# Reading a minibinder interface with methylmalonyl-CoA epimerase

The starting design is a helical minibinder of 94 residues that rests two of its helices against a bacterial methylmalonyl-CoA epimerase. The structures and binding effects described here may be plausible, but all are computed and none is measured.

Target sequence: MKIKRIAHIGVAVADSEKASQFYTDMLGLSLESNEMVGELQVHFVPVGGTNIELCQSTTEDGVIAKWIAKRGEGVQHVAYEVEDIDAALEELKAKGVPLLDQTPRLGAHKARIAFIHPKATNGVLTELCEYPKDH

Starting binder sequence: GEEEEEEEEELQEKLRNLPIEMYEIEDDALDEFLEKNPDMSEEEIEEVEKESEEVQDQQIEKMYNLLKEGYPKEEILKAFEKEMLNFLKEFAKR

Backbone model:
């Protein structure tokens, strides 16, 4: 498979606006946007073509709230952009890599995404994503 | 309009998060099982871990379809947890 880049790093945080202030005020980075993605409040901080995504659940039973209750705040997942996610998944299956998704699903920004089982990646929840054509 | 866009975004979030939430159920159930069975060999541990992954593989498409049909995510996750616990119970008899 061909990995193009790290597309984003998802960070589980209790308060995404407050968390973003470190990146803007202390690191001098720019906030690209903040959006609601389902029940999540997400602040997007681009760094050299990779987004830091500061993710906050806005409900008590949200996926990030549950993550934090179990593991605390911190990196929740890393996403690699691939040229062809179908081919990438078939290659990983052929190599015996455990997957959480056997076929791609729709993700944010109309990306096609799939998760690798964290057992394969030393406990780091890992996403593969393919975006619609670059233009 | 706006209400329909919000409902579609909520569905997409549920679909996106489902494999992670199922993994968390698998992880918790497996951890508890291993704690209750401390005398298992390394080979048996590897076997139960691999077969636990297969339970998710076998269930994920069904669970996606149930979400798309409008079934509550909480009930879907409870059903998956039952499947995982039943698998571990049967594994322990071997």
């Amino acid at each position: 498979m061909k990995i193009k880049r790290i597309a984003h790093i998802g960070v589980a945080v209790a308060d995404s606006e407050k968390a973003s202030q470190f990146y803007t005020d202390m690191l001098g980075l720019s906030l690209e946007s903040n959006e609601m993605v389902g029940e999540l409040q997400v602040h997007f901080v681009p760094v050299g073509g990779t987004n830091i995504e500061l993710c906050q659940s806005t409900t008590e039973d949200g996926v990030i709230a549950k993550w934090i209750a179990k593991r605390g705040e911190g990196v929740q997942h890393v996403a690699y952009e691939v040229e062809d996610i179908d081919a990438a998944l078939e290659e990983l299956k052929a190599k015996g890599v455990p997957l959480l998704d056997q076929t791609p699903r729709l993700g944010a920004h109309k990306a096609r995404i799939a998760f690798i089982h964290p057992k394969a990646t030393n406990g780091v929840l890992t996403e593969l994503c393919e975006y619609p054509k670059d233009h | 309009g706006e209400e329909e866009e919000e409902e579609e975004e909520e569905l997409q979030e549920k679909l996106r998060n489902l494999p992670i939430e199922m993994y968390e159920i698998e992880d918790d159930a497996l951890d508890e099982f291993l704690e209750k069975n401390p005398d298992m060999s390394e080979e048996e541990i590897e076997e139960v871990e691999k077969e636990s992954e297969e339970v998710q593989d076998q269930q994920i498409e069904k669970m996606y379809n149930l979400l798309k049909e409008g079934y509550p995510k909480e009930e879907i996750l409870k059903a998956f947890e039952k499947e995982m616990l039943n698998f571990l119970k049967e594994f322990a008899k071997r």

Helix 1 of the binder sets P19, I20 and Y23 on a largely nonpolar target patch that includes L100, F115, P118 and L125, while its acidic E24, D27 and D28 face target K70 and R71. Helix 2 follows the target's P98 to R105 stretch and also reaches target K119. Each variant is made from the baseline, the best design so far, and compared with it. Substitutions always refer to the binder.

## 1. I60V

Binder I60, in helix 2, only grazes target L100. Shortening it to valine has a neutral predicted effect, and the baseline stays. V60 lightly brushes target L100 and D101, so the missing methyl group probably contributes little.

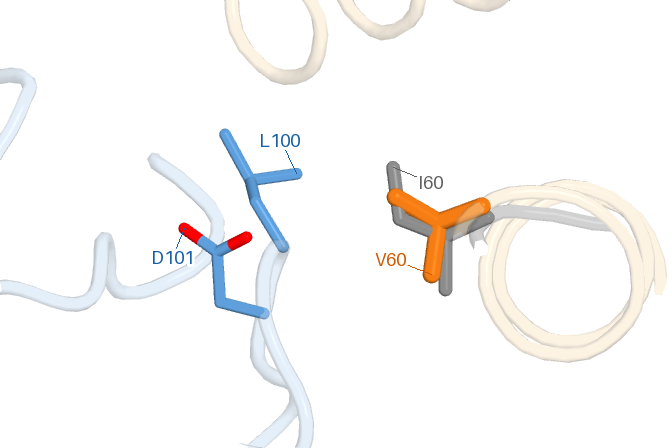
I60V beside target L100 and D101, with the old side chain in gray, the new one in orange and target residues in blue. Each close-up shows one of several predicted models, with close polar atoms joined by dashes; only those that persist from model to model count as bonds in the text.

## 2. N17F and Q56L

Binder N17 rests against target V63, and binder Q56 hydrogen-bonds to the backbone of target L100. The variant is about level by the score and is not kept. F17 reaches target L40 as well as V63, while L56 trades the hydrogen bond for packing against target L100. Added nonpolar contact may offset lost polar interactions, which include salt bridges to target K119 and R105.

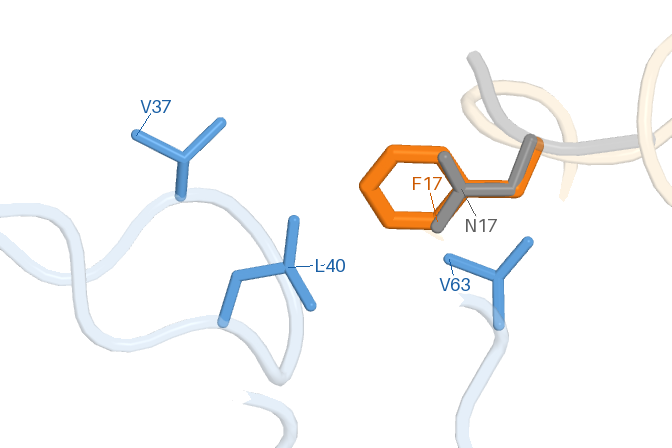
N17F with target V37, L40 and V63.

## 3. E9Q and E61K

Binder E9 has no consistent partner, whereas binder E61 hydrogen-bonds to target T103 and forms a salt bridge with target R105. The predicted effect is negative, so both substitutions are dropped. Neither new residue holds a target contact. Charge reversal is the likelier cause, since lysine cannot replace a carboxylate as an arginine's partner, but it is not tested alone.

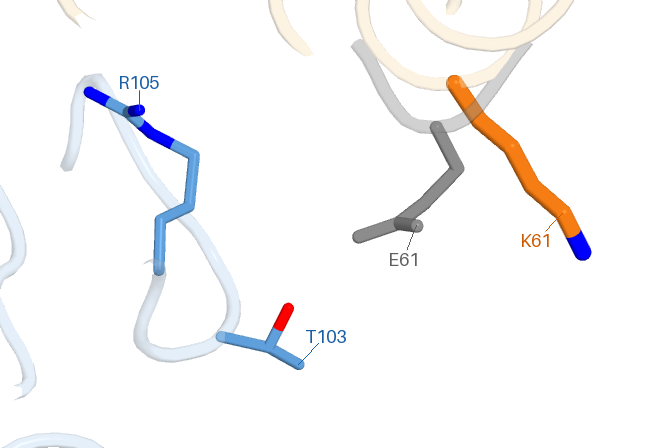
E61K with target T103 and R105.

## 4. D27E

Binder D27 forms salt bridges with target K70 and R71. Lengthening it leaves the score essentially unchanged, and aspartate stays. E27 makes the same bridges, perhaps because these long, flexible partners can adjust to an extra methylene group.

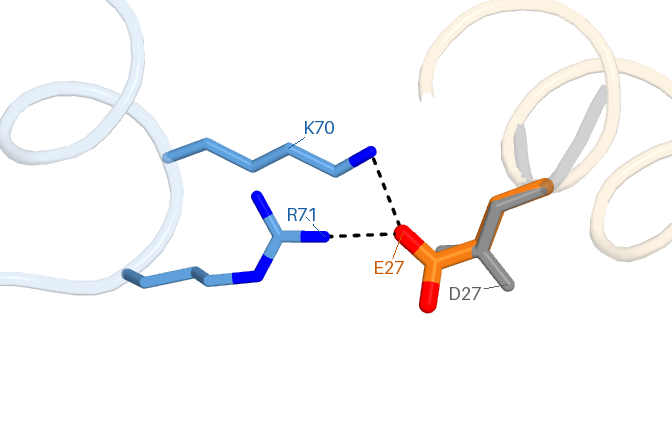
D27E with target K70 and R71.

## 5. Y23I and E24L

Binder Y23 lies against target L100, H117 and P118, and its neighbor E24 pairs with target K70 and R71. This variant is inferior by the score and is set aside. I23 keeps target L100 and P118 but loses H117, while L24 exchanges its salt bridges for packing against target K66, W67 and K70. Losing the broad aromatic ring may be the cost, although the two substitutions cannot be separated here.

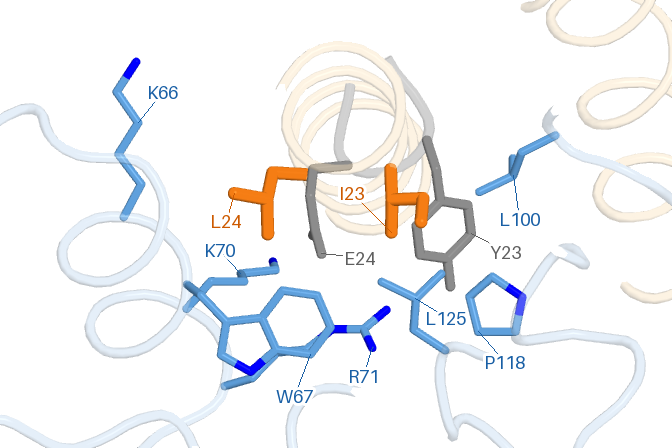
Y23I and E24L among target K66, W67, K70, R71, L100, P118 and L125.

## 6. Q12E and Q56Y

Binder Q12 touches target L106, and binder Q56 bonds to the backbone of target L100. The predicted effect is neutral, leaving the baseline as it is. E12 still meets target L106, and Y56 keeps the backbone hydrogen bond while also leaning on target L100. Both replacements appear able to do the original jobs.

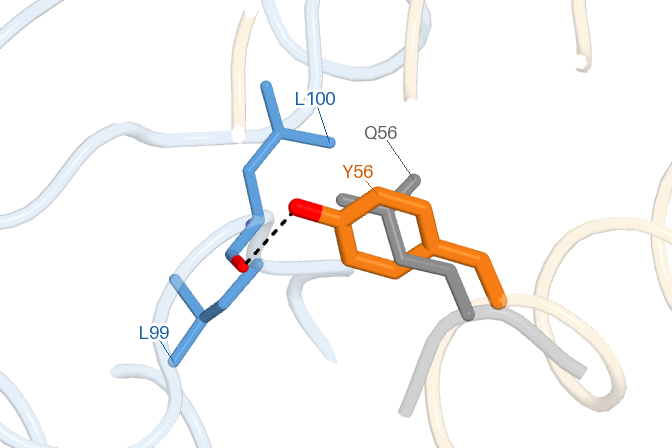
Q56Y with target L99 and L100.

## 7. N17V and P19H

Binder N17 contacts target V63, while binder P19 fits against target L100 and D101. The predicted effect is strongly negative, and neither substitution is retained. The binder can no longer be placed reliably, so there are no new contacts to interpret. Histidine may be too bulky for the space proline occupies, or the branched valine may suit its helical site poorly.

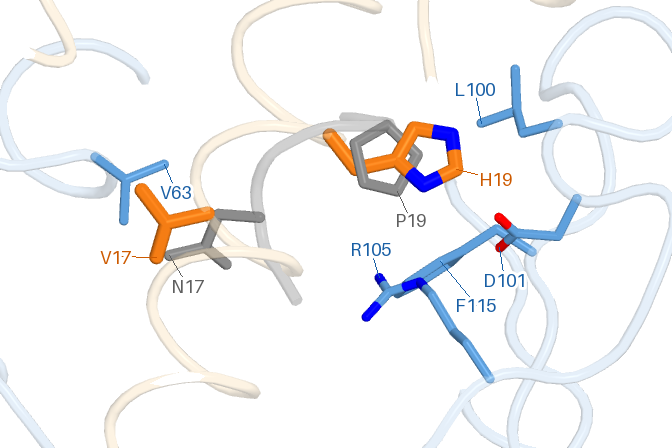
P19H and N17V with target V63, L100, D101, R105 and F115.

## 8. I20V and D28I

Binder I20 sits on target F115 and L125, and binder D28 forms a salt bridge with target K70. By the score the pair is inferior, and the baseline holds. V20 keeps both partners and adds target V63. I28 touches target K70 without pairing with its charge, and binder E24 loses its bridge to that lysine too. Weaker charge complementarity is a plausible explanation, though neither substitution is isolated.

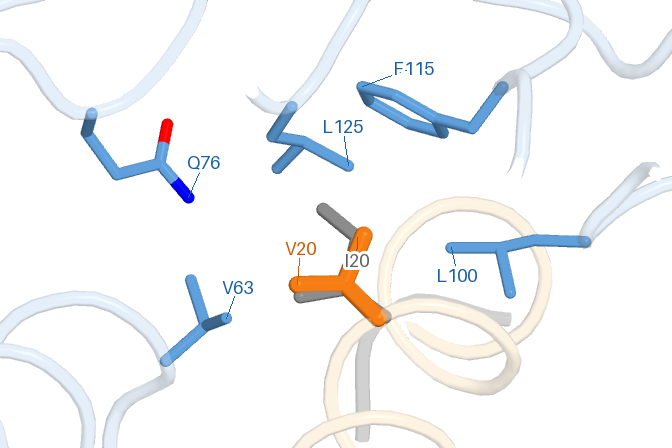
I20V with target V63, Q76, L100, F115 and L125.

## 9. E21M and E24M

Binder E21 only skims target V63 and K66, while binder E24 bridges to target K70 and R71. The variant is superior by the score, and both methionines enter the baseline.

M21 settles against target V63 and K66, and M24 against target K66, W67 and R71. Flexible, nonpolar methionine probably suits this target helix, where a valine and a tryptophan lie among the hydrocarbon stems of basic side chains. The charge pairs also shift: binder D28 gains target R71 as binder D27 loses target K70. How the benefit divides between the methionines is unknown.

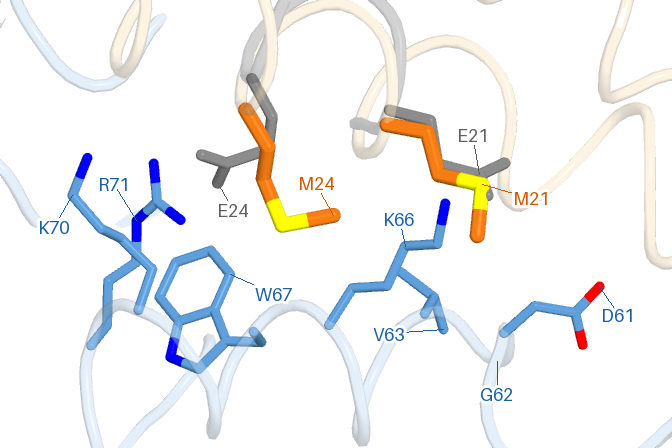
E24M and E21M with target D61, G62, V63, K66, W67, K70 and R71.

## 10. L15T and D27Y

Binder L15 makes marginal contact with target R105, and binder D27 now pairs with target R71. The result is far inferior by the score and is discarded. T15 remains marginal, Y27 merely brushes target R71, and binder E26 loses its hold on target H117. The missing salt bridge and that nearby disturbance could explain the drop, though threonine's weaker preference for helices may contribute.

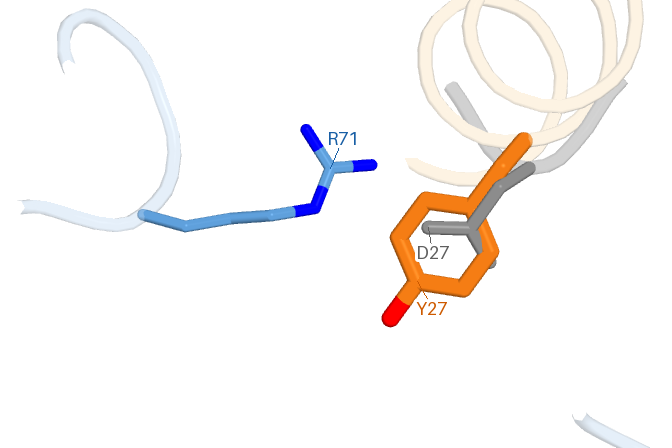
D27Y with target R71.

## 11. D31E and K73R

Binder D31 has no lasting target contact, and binder K73, in helix 3, just reaches target D61. The predicted effect is positive, so both substitutions are carried forward. Neither E31 nor R73 has a steady target partner in this model, and the contacts do not explain the gain.

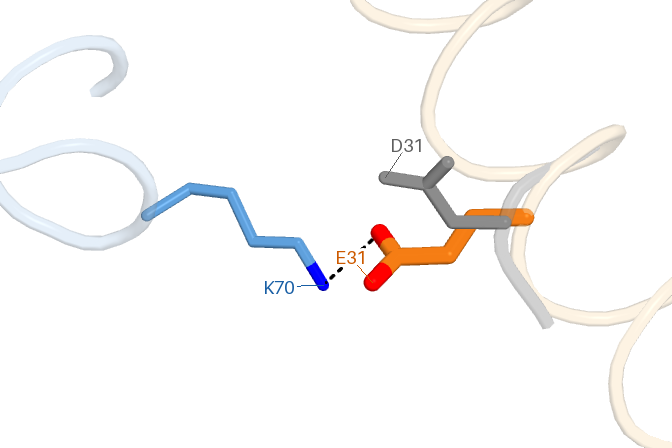
D31E with target K70.

## 12. Q12F and N17M

Binder Q12 and N17 lie against target L106 and V63, respectively. Replacing them has a negative predicted effect, and the baseline is retained. F12 and M17 keep those partners, and binder R16 gains a salt bridge to target E127. However, binder I20, M21 and E26 lose packing against target V63, K66 and H117, respectively, suggesting that the larger side chains together alter how helix 1 sits.

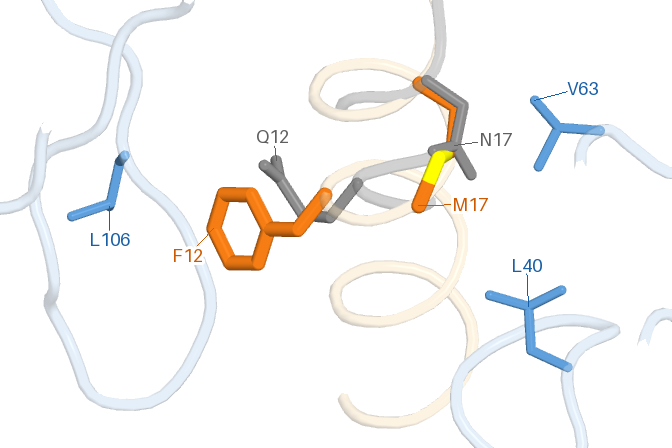
Q12F and N17M with target L40, V63 and L106.

## 13. E26D

Binder E26 both hydrogen-bonds to target H117 and lies against it. The shorter aspartate is far inferior by the score, so glutamate stays. D26 has no stable contact, and farther along the helix binder E13 and R16 lose packing against target G38 and I113. Because this lone substitution preserves charge, reach is probably what matters.

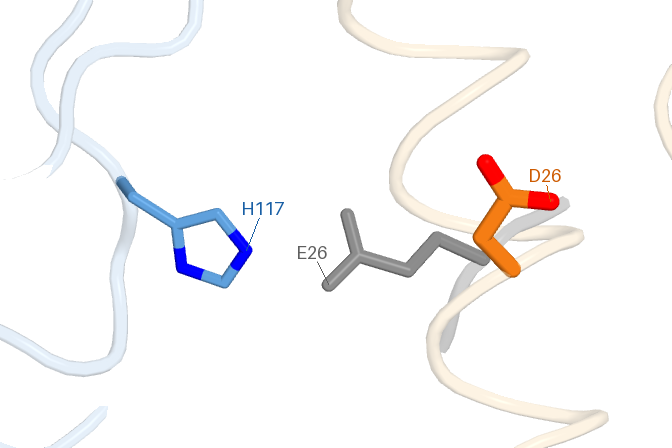
E26D with target H117.

## 14. I20V and E74S

In the current baseline, binder I20 contacts target V63, F115 and L125, while binder E74 sits near the similarly charged target D61. The predicted effect is neutral, and the pair is not adopted. V20 keeps target F115 and L125 but loses V63, and S74 has no regular partner. Valine seems tolerable, which points toward D28I in variant 8, although relief of charge repulsion could mask a small cost here.

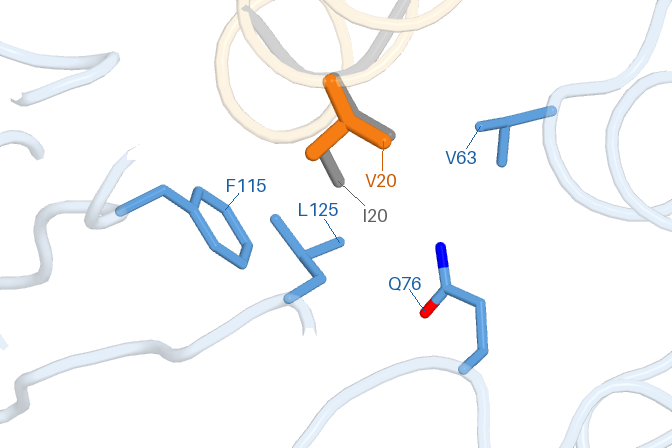
I20V with target V63, Q76, F115 and L125.

## 15. Y23K and E61Y

Binder Y23 covers target L100, H117 and P118, and binder E61 pairs with target R105. A large negative predicted effect follows, and the baseline stands. The modelled complex is too uncertain to assign contacts. Putting a charge on a mostly nonpolar patch while removing a salt bridge may weaken the anchoring of both helices at once.

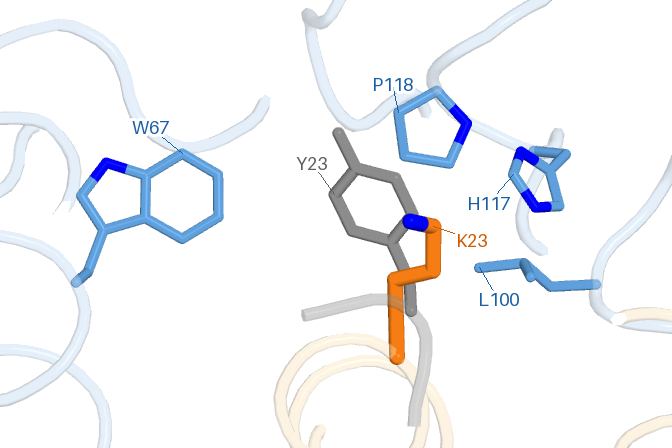
Y23K with target W67, L100, H117 and P118.

## 16. K50S

Binder K50 has only glancing contact with target K119. Serine is comparable by the score and is not carried forward. S50 is just as peripheral, suggesting that any repulsion between the two lysines matters little.

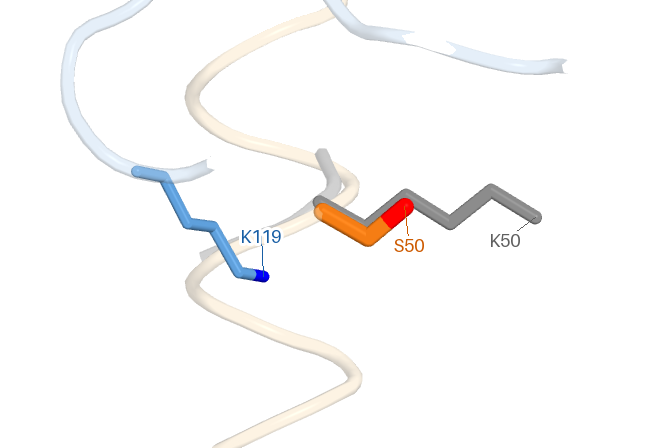
K50S with target K119.

## 17. Y64H

Binder Y64 hydrogen-bonds to target D101 and rests on target R105. The score hardly moves, and tyrosine remains. H64 keeps the packing and hydrogen-bonds to target R105 instead, so one polar aromatic ring can apparently stand in for another.

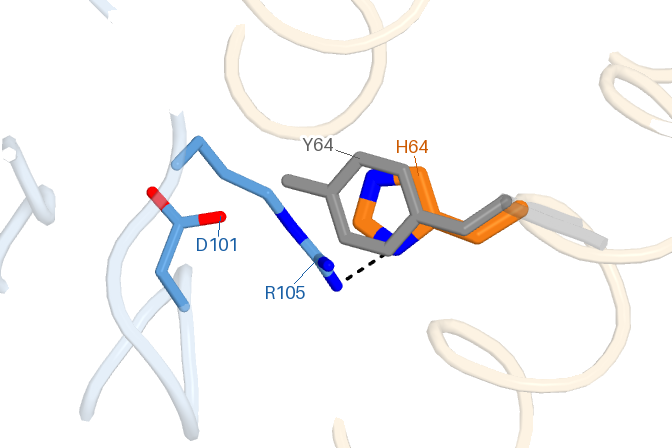
Y64H with target D101 and R105.

## 18. D57A

Binder D57 hydrogen-bonds to target Q102. Alanine proves superior by the score and joins the baseline. A57 only grazes target L99 and Q102, but other helix 2 residues gain contacts: E53 with target K119, Q56 with target L100, and E61 through a hydrogen bond to target T103. Binder M21 meanwhile loses target K66. A small, helix-favoring residue may let helix 2 settle more snugly, outweighing the lost bond.

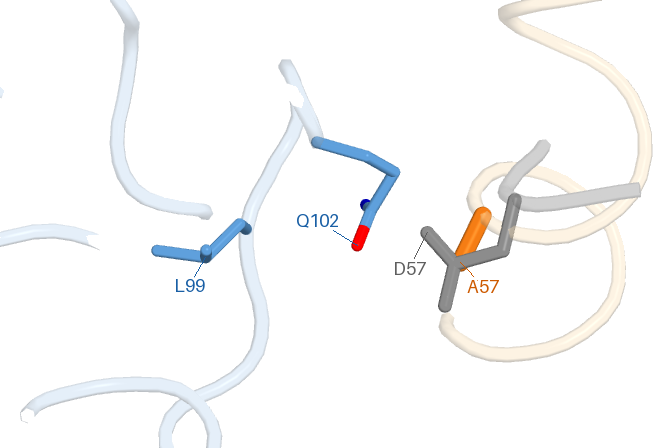
D57A with target L99 and Q102.

## 19. E9A and R16A

Binder E9 still lacks a steady partner, and binder R16 now only skirts target V37, G107, A108, I113 and F115. Trimming both has a neutral predicted effect, so the baseline is unchanged. A9 makes no consistent contact, and A16 lightly touches target L106, I113 and F115. The long side chains seem dispensable, though new packing of binder I20 against target W67 and binder M21 against target K66 may compensate.

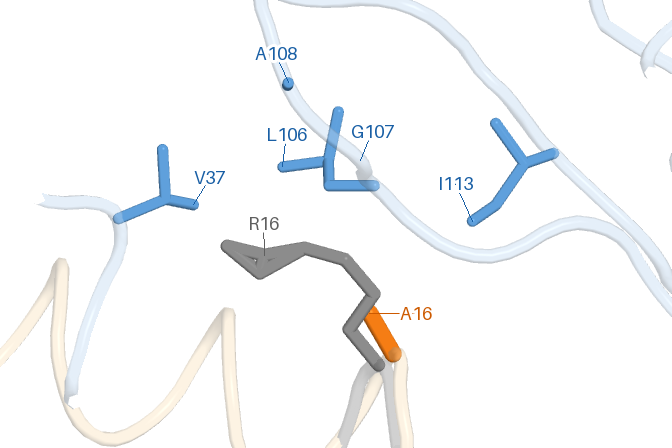
R16A with target V37, L106, G107, A108 and I113.

## The resulting design

The best design is variant 18, which carries E21M, E24M, D31E, D57A and K73R. It is far superior to the start by the score, and its interface is predicted with confidence. In this model binder E31 forms a salt bridge with target K70, a possible clue to variant 11, although the bridge is not evident at that step.

Final binder sequence: GEEEEEEEEELQEKLRNLPIMMYMIEDDALEEFLEKNPDMSEEEIEEVEKESEEVQAQQIEKMYNLLKEGYPREEILKAFEKEMLNFLKEFAKR

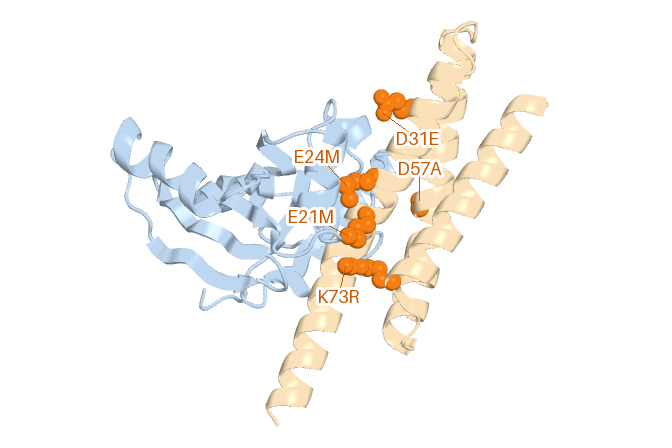
The whole final complex, with the target in pale blue, the binder in pale orange and side chains that differ from the start as orange spheres.

## What this target wants from a binder

The predictions favor a largely nonpolar center on helix 1: compact P19, an aliphatic residue at position 20 and aromatic Y23, together covering target L100, F115, P118 and L125. They also favor methionines at binder positions 21 and 24, tested as a pair, against the target helix bearing V63 and W67.

Around that center, they favor well-placed acids. The clearest case is binder E26, which appears to need glutamate's length to reach target H117. Binder position 27 accepts either acid and, with D28 and E31, complements target K70 and R71, while binder E61 pairs with target R105. Elsewhere on helix 2, alanine is preferred to aspartate at position 57, position 64 accepts tyrosine or histidine, and positions 50, 56 and 60 appear tolerant.

The predictions argue against shortening binder E26. With less certainty, because the evidence comes from paired substitutions, they also disfavor enlarging binder P19, removing the ring of binder Y23, or giving up the negative charge at binder positions 27, 28 and 61.